Nanobody mutations against an RraB domain protein

The target is a regulator of ribonuclease activity B domain-containing protein from an unclassified Frigoribacterium, possibly one domain of it: MDTGLVVHLQRCAAQLVTRRELRDRFDLARTVTHSAGFPRRAAAERAAGELRSSGYDATVTRHGLLGADLRASREDALDDDRAVTFTREVFDVVQRAGGRYDGWSAEVVAEAQA

The starting binder is a nanobody (VHH): QVQLVESGGGLVQPGGSLRLSCAASGSTSSIVAIGWYRQAPGEQRESVASMINDGTAYYADSVKGRFTISRDNAKNTVALQMNSLKPEDTAVYYCHAVTLEHFEFTHYWGQGTQVTVSS

The site spans helical target residues from R11 to L22, strand residues S35 and D102 to S105, and loop residues R23 and V108 to Q113. The binder's CDR3 meets the helical and strand regions, its CDR2 meets the loops, and its CDR1 touches target L22. Numbering is sequential along each chain, with no antibody scheme.

All structures and outcomes here come from computer prediction, and real binding may differ. Each trial mutates the reference, which is the best binder so far and initially the starting one.

Trial 1. What does F105P do in CDR3? Prediction: the modelled interface deteriorates sharply. Binder F105 lies against target Q15, T18 and R19. Proline reaches A14, Q15 and T18 but loses R19, and binder V98 loses target L22. The smaller ring probably covers the helix less well, and proline may also constrain the loop.

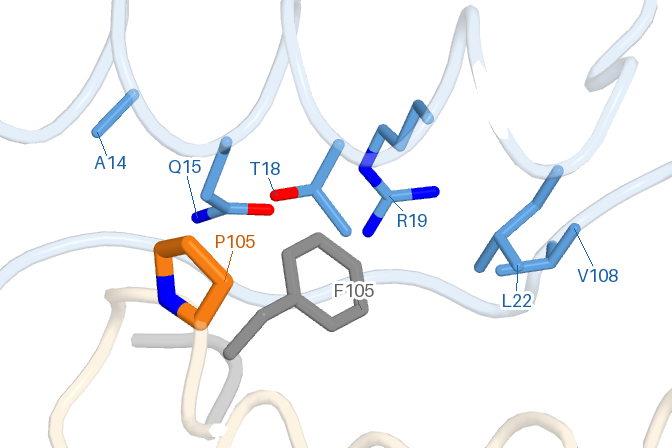
F105P beside target Q15, T18 and R19, with the old side chain gray, the new one orange and target residues blue. In every panel, a dashed line is a polar contact in that particular model; only those that persist from model to model count as bonds in the text.

Trial 2. How does H102N+H107K fare in CDR3? Prediction: it comes out ahead and becomes the reference. Binder H102 has no steady contact, whereas N102 hydrogen-bonds through its backbone to target R11. Binder H107 only grazes target T18 and E21, while the longer, positively charged lysine forms a salt bridge with E21. Binder Y58 loses a hydrogen bond to the target E111 backbone. Either mutation, or both, could account for the gain.

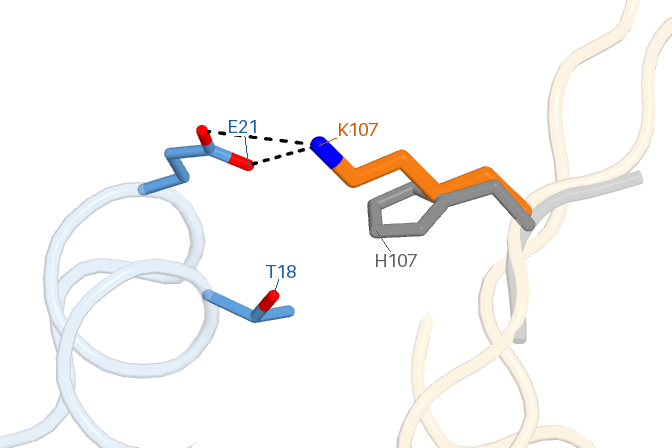
H107K beside target T18 and E21.

Trial 3. What follows from F103H in CDR3? Prediction: the variant is a much poorer binder in silico. Binder F103 rests against target S35, D102, G103 and W104, and its backbone hydrogen-bonds to Q15. Histidine keeps most of this and adds a hydrogen bond to target S105, but loses S35. A smaller, more polar ring seems to suit this strand surface less well.

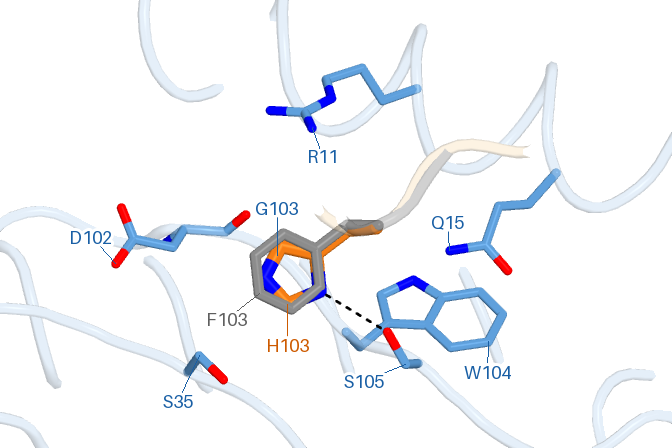
F103H with target Q15, S35 and D102 to S105.

Trial 4. What happens with F105S+K107Y? Prediction: it falls far behind the reference. The binder can no longer be placed reliably, so its new contacts are unknown. Serine removes the ring that covers target Q15, T18 and R19, and tyrosine removes the charge that pairs with E21. Either loss could be responsible.

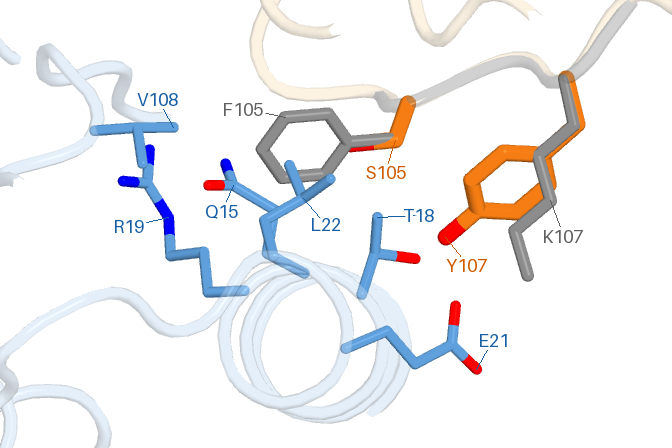
F105S+K107Y laid onto the earlier design's pose, near target Q15, T18, R19 and E21.

Trial 5. How does I52L affect CDR2? Prediction: it performs about level with the reference, which stays. Both side chains touch target A110. Binder Y58 regains its hydrogen bond to the target E111 backbone, while binder A33 loses target L22. The two hydrophobic isomers appear to serve equally well here.

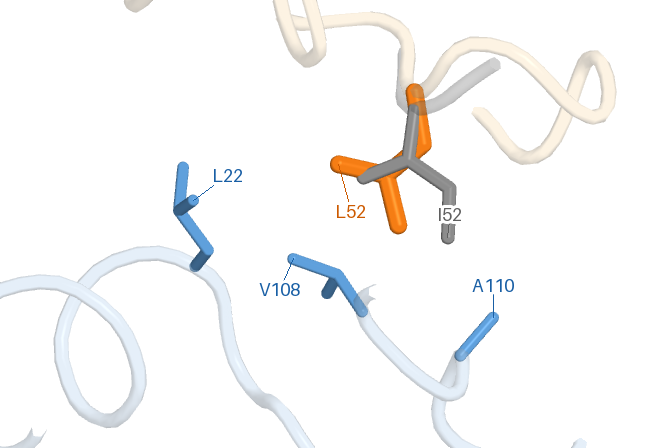
I52L near target L22, V108 and A110.

Trial 6. What does F103R do? Prediction: it underperforms badly in silico, and the binding pose becomes uncertain. A long, flexible, charged side chain is probably a poor substitute for the flat hydrophobic ring against target S35 and D102 to W104.

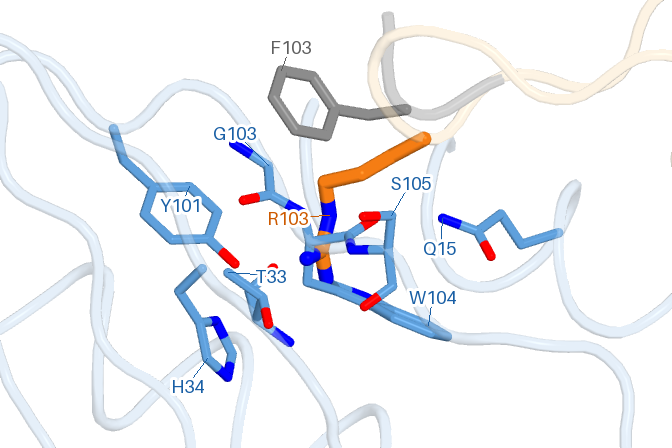
F103R superposed on the earlier design's pose, near target Q15, G103, W104 and S105.

Trial 7. What is the effect of Y58I in CDR2? Prediction: the variant is a poorer modelled binder. Binder Y58 both leans on target R23 and hydrogen-bonds to it. Isoleucine keeps the contact but has no polar group for the bond. Losing the hydroxyl, the ring or both may explain the drop.

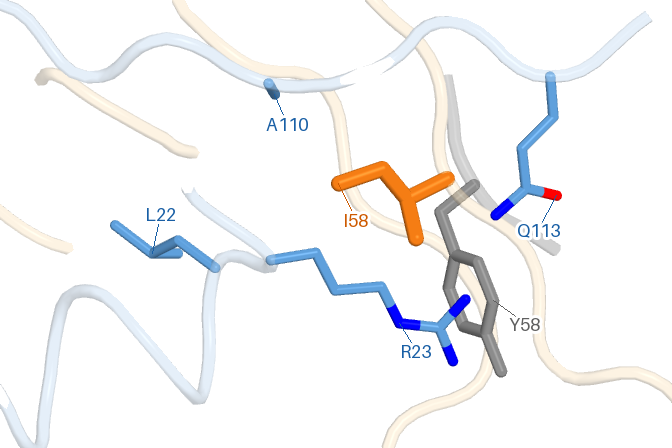
Y58I with target L22, R23, A110 and Q113.

Trial 8. How does I52V+F103L compare? Prediction: the modelled interface deteriorates greatly. Binder V52 still touches target A110, as isoleucine does. Binder L103 retains target D102 and G103, but loses S35, W104 and the backbone hydrogen bond to Q15. The contacts point toward the leucine, though the two mutations are not separated here.

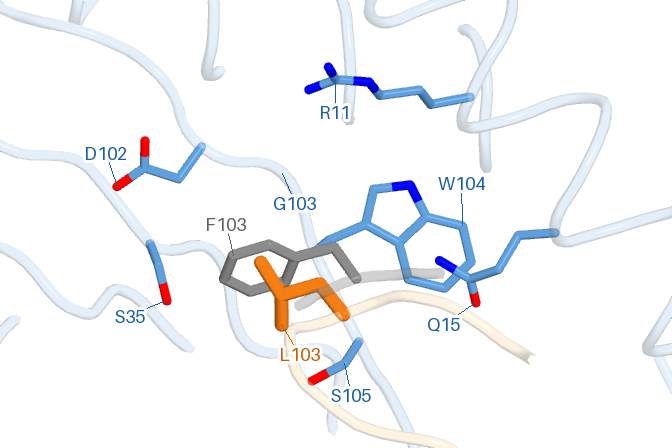
F103L with target Q15, S35 and D102 to S105.

Trial 9. What happens with K107L? Prediction: it comes out far behind, with no dependable placement on the target. Leucine is hydrophobic and uncharged, so it cannot replace the salt bridge from binder K107 to target E21. That charge pair may help hold CDR3 against the helix.

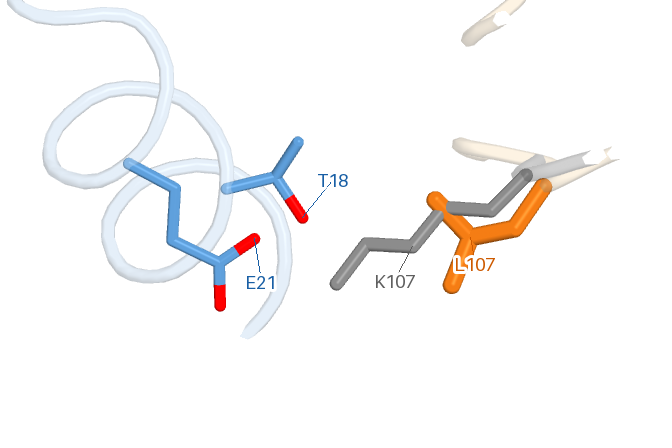
K107L laid onto the earlier design's pose, beside target T18 and E21.

Trial 10. And what does K107P do? Prediction: it underperforms the reference in silico. The salt bridge to target E21 disappears, and proline makes no lasting contact. Elsewhere, binder Y58 gains contact with target Q113, and the backbone of binder Y59 hydrogen-bonds to it. The result again suggests that the charge matters, though it leaves unclear why proline costs less than leucine.

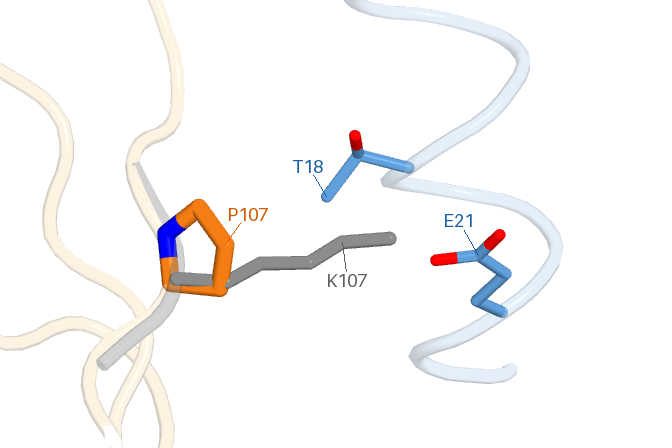
K107P beside target T18 and E21.

Trial 11. How does F103Y+F105H fare? Prediction: it is a far poorer binder in the model, and its pose is unresolved. Both binder positions stay aromatic but become more polar, one at the target's strands and the other at its helix. Aromatic character alone appears insufficient, although neither mutation can be singled out.

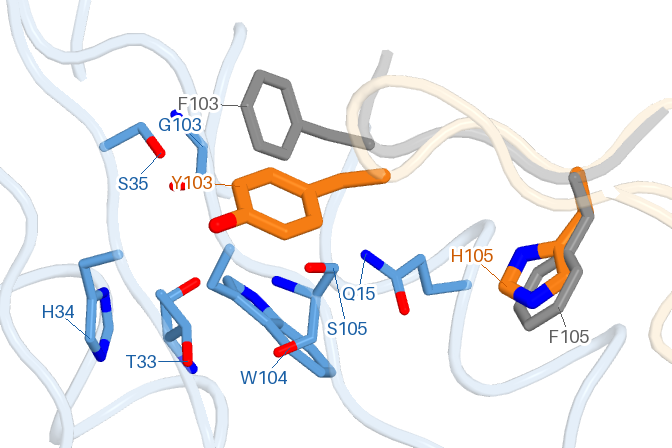
F103Y+F105H superposed on the earlier design's pose, near target Q15, S35, G103 and W104.

Trial 12. What follows from F103G? Prediction: the modelled interface deteriorates severely, and no trustworthy pose emerges. Glycine leaves no side chain to cover target S35 and D102 to W104, and it may loosen CDR3. Although the original hydrogen bond to target Q15 uses the binder's backbone, the backbone alone seems unable to anchor this position.

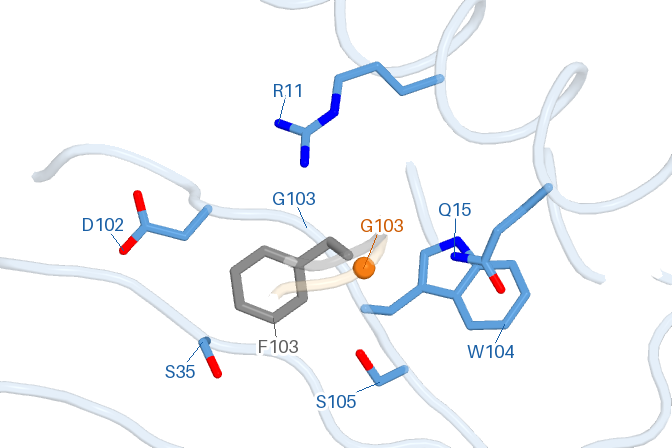
F103G with target Q15, S35 and D102 to S105.

Trial 13. What does Y58W+F103E do? Prediction: it lands far behind the reference, with its position on the target in doubt. Tryptophan replaces the tyrosine at target R23 with a bulkier ring lacking a hydroxyl. Glutamate brings negative charge to a surface that includes the acidic target D102. Earlier losses at binder position 103 make glutamate a likely cause, so little can be concluded about tryptophan.

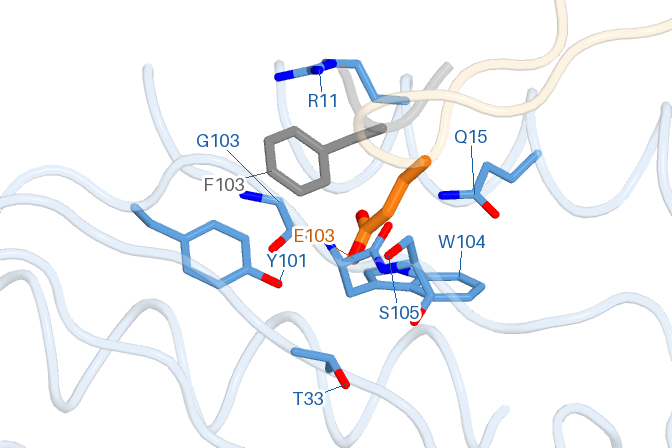
F103E laid onto the earlier design's pose, near target R11, Q15, G103 and W104.

Trial 14. What is the effect of F105E? Prediction: the variant underperforms by a wide margin and has no well-defined pose. Glutamate might in principle pair with target R19, but there is no evidence that it does. As with proline, the likely problem is losing the broad hydrophobic face that lies along target Q15, T18 and R19.

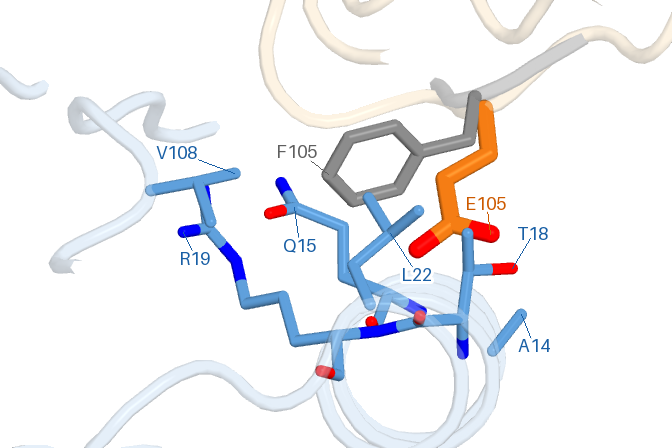
F105E superposed on the earlier design's pose, near target Q15, T18 and R19.

Trial 15. How does F103N+F105T compare? Prediction: it is a much poorer modelled binder, and the pose shifts. Binder N103 touches target R11, C12, G103 and W104 and hydrogen-bonds to Q15 and W104, including a backbone-to-backbone bond with W104, but loses S35 and D102. Binder T105 retains only target T18. Binder I52 takes up target L22 as V98 leaves it, and binder D54 and Y58 hydrogen-bond to the backbones of target A110 and E111, respectively. The added polar bonds apparently cannot make up for the missing rings.

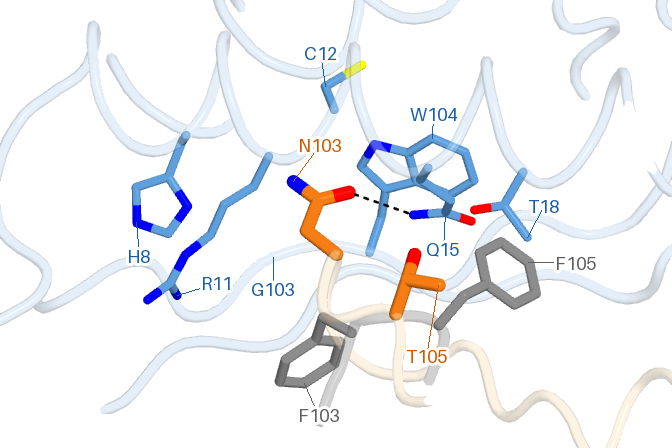
F103N+F105T with target R11, C12, Q15, T18, G103 and W104.

Trial 16. What happens with A33S in CDR1? Prediction: the modelled interface improves, and this variant becomes the reference. Alanine and serine both touch target L22. Serine adds a hydroxyl with little extra bulk, but no new bond to the target appears, so the contacts do not explain the gain.

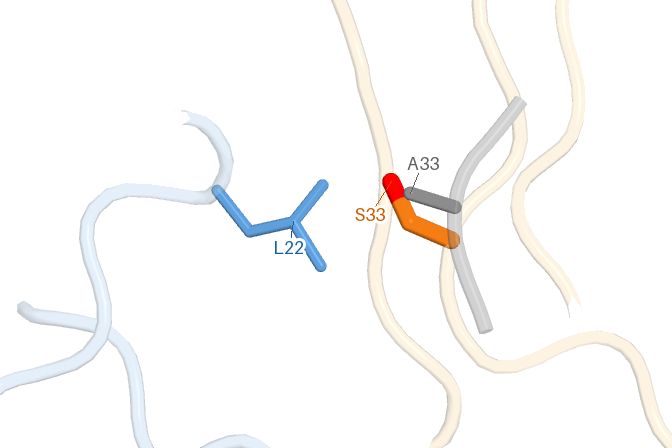
A33S beside target L22.

Trial 17. What does Y58E do? Prediction: it comes out behind the reference. Binder Y58 hydrogen-bonds to target R23 and lies against R23 and Q113. Glutamate stays against R23 and forms a salt bridge with it, but loses Q113. Together with the isoleucine result, this suggests that tyrosine's combination of ring and hydroxyl fits better than charge or hydrophobicity alone.

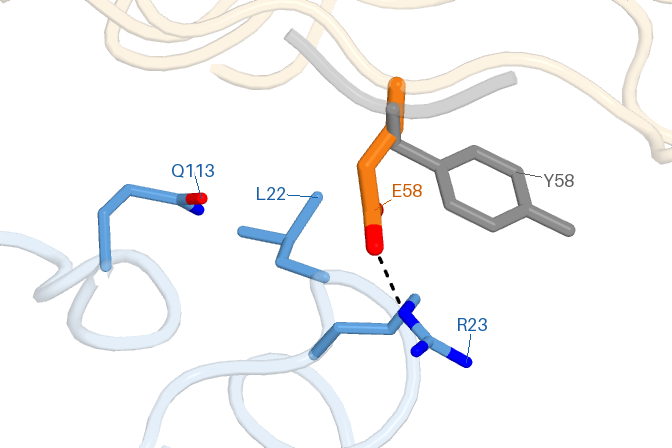
Y58E with target L22, R23 and Q113.

Trial 18. How does L100F affect CDR3? Prediction: it outperforms the reference in silico and replaces it. Binder L100 only brushes target R19, S105 and A106. Phenylalanine settles against target Q15 and S105, so the larger ring probably fills space between helix and strand that leucine leaves open.

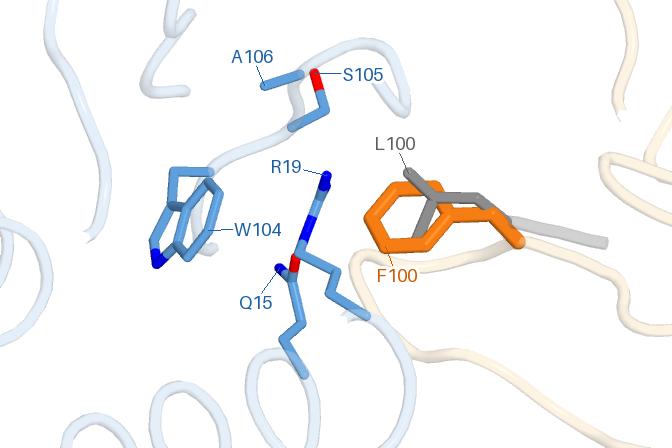
L100F with target Q15, R19, W104, S105 and A106.

Trial 19. What follows from N102D+F103L? Prediction: the modelled interface deteriorates. Binder D102 loses the backbone hydrogen bond to target R11 and finds no steady contact, despite a charge that could complement arginine. Binder L103 again keeps target D102 and G103 while losing S35, W104 and the bond to Q15. Both losses may contribute.

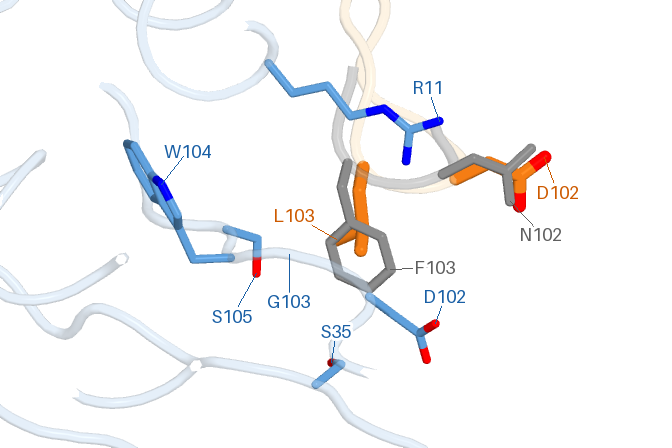
N102D+F103L with target R11, S35 and D102 to S105.

The best design is the reference from trial 18, carrying A33S+L100F+H102N+H107K. It is a far better predicted binder than the start, and its interface is modelled with confidence.

Final sequence: QVQLVESGGGLVQPGGSLRLSCAASGSTSSIVSIGWYRQAPGEQRESVASMINDGTAYYADSVKGRFTISRDNAKNTVALQMNSLKPEDTAVYYCHAVTFENFEFTKYWGQGTQVTVSS

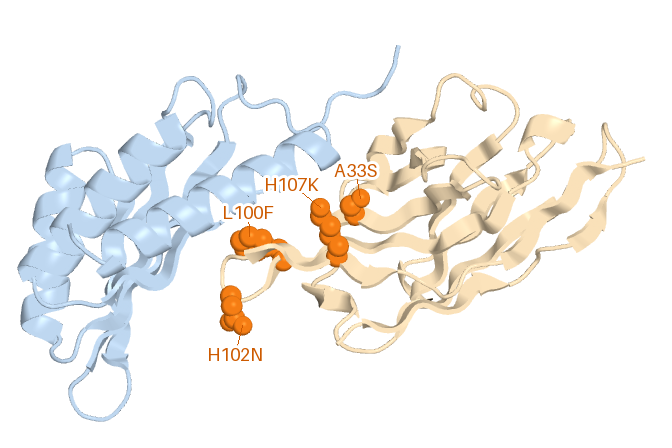
The whole final complex, with the target pale blue, the binder pale orange and the side chains that differ from the start as orange spheres.

For this target, the predictions favor phenylalanines at three CDR3 positions. Binder F103 covers target S35 and D102 to W104 while its backbone bonds to Q15. Binder F105 lies along target Q15, T18 and R19, and binder F100 spans target Q15 and S105. Every variant that replaces binder F103 or F105 comes out behind, usually far behind.

Around these rings, the predictions favor a positive side chain at binder position 107, where lysine pairs with target E21. Binder E104 forms a salt bridge with target R11, and the backbone of binder N102 bonds to the same arginine, though neither binder position is varied alone. In CDR2, tyrosine is preferred at 58 for target R23 and Q113, while isoleucine or leucine serves at 52 beside target A110. Serine is favored over alanine at binder position 33, for reasons that remain unclear.

The predictions argue against small, polar or charged replacements at binder positions 103 and 105, and against leucine or proline at 107. They also caution against giving up a well-seated aromatic ring to gain a hydrogen bond or salt bridge.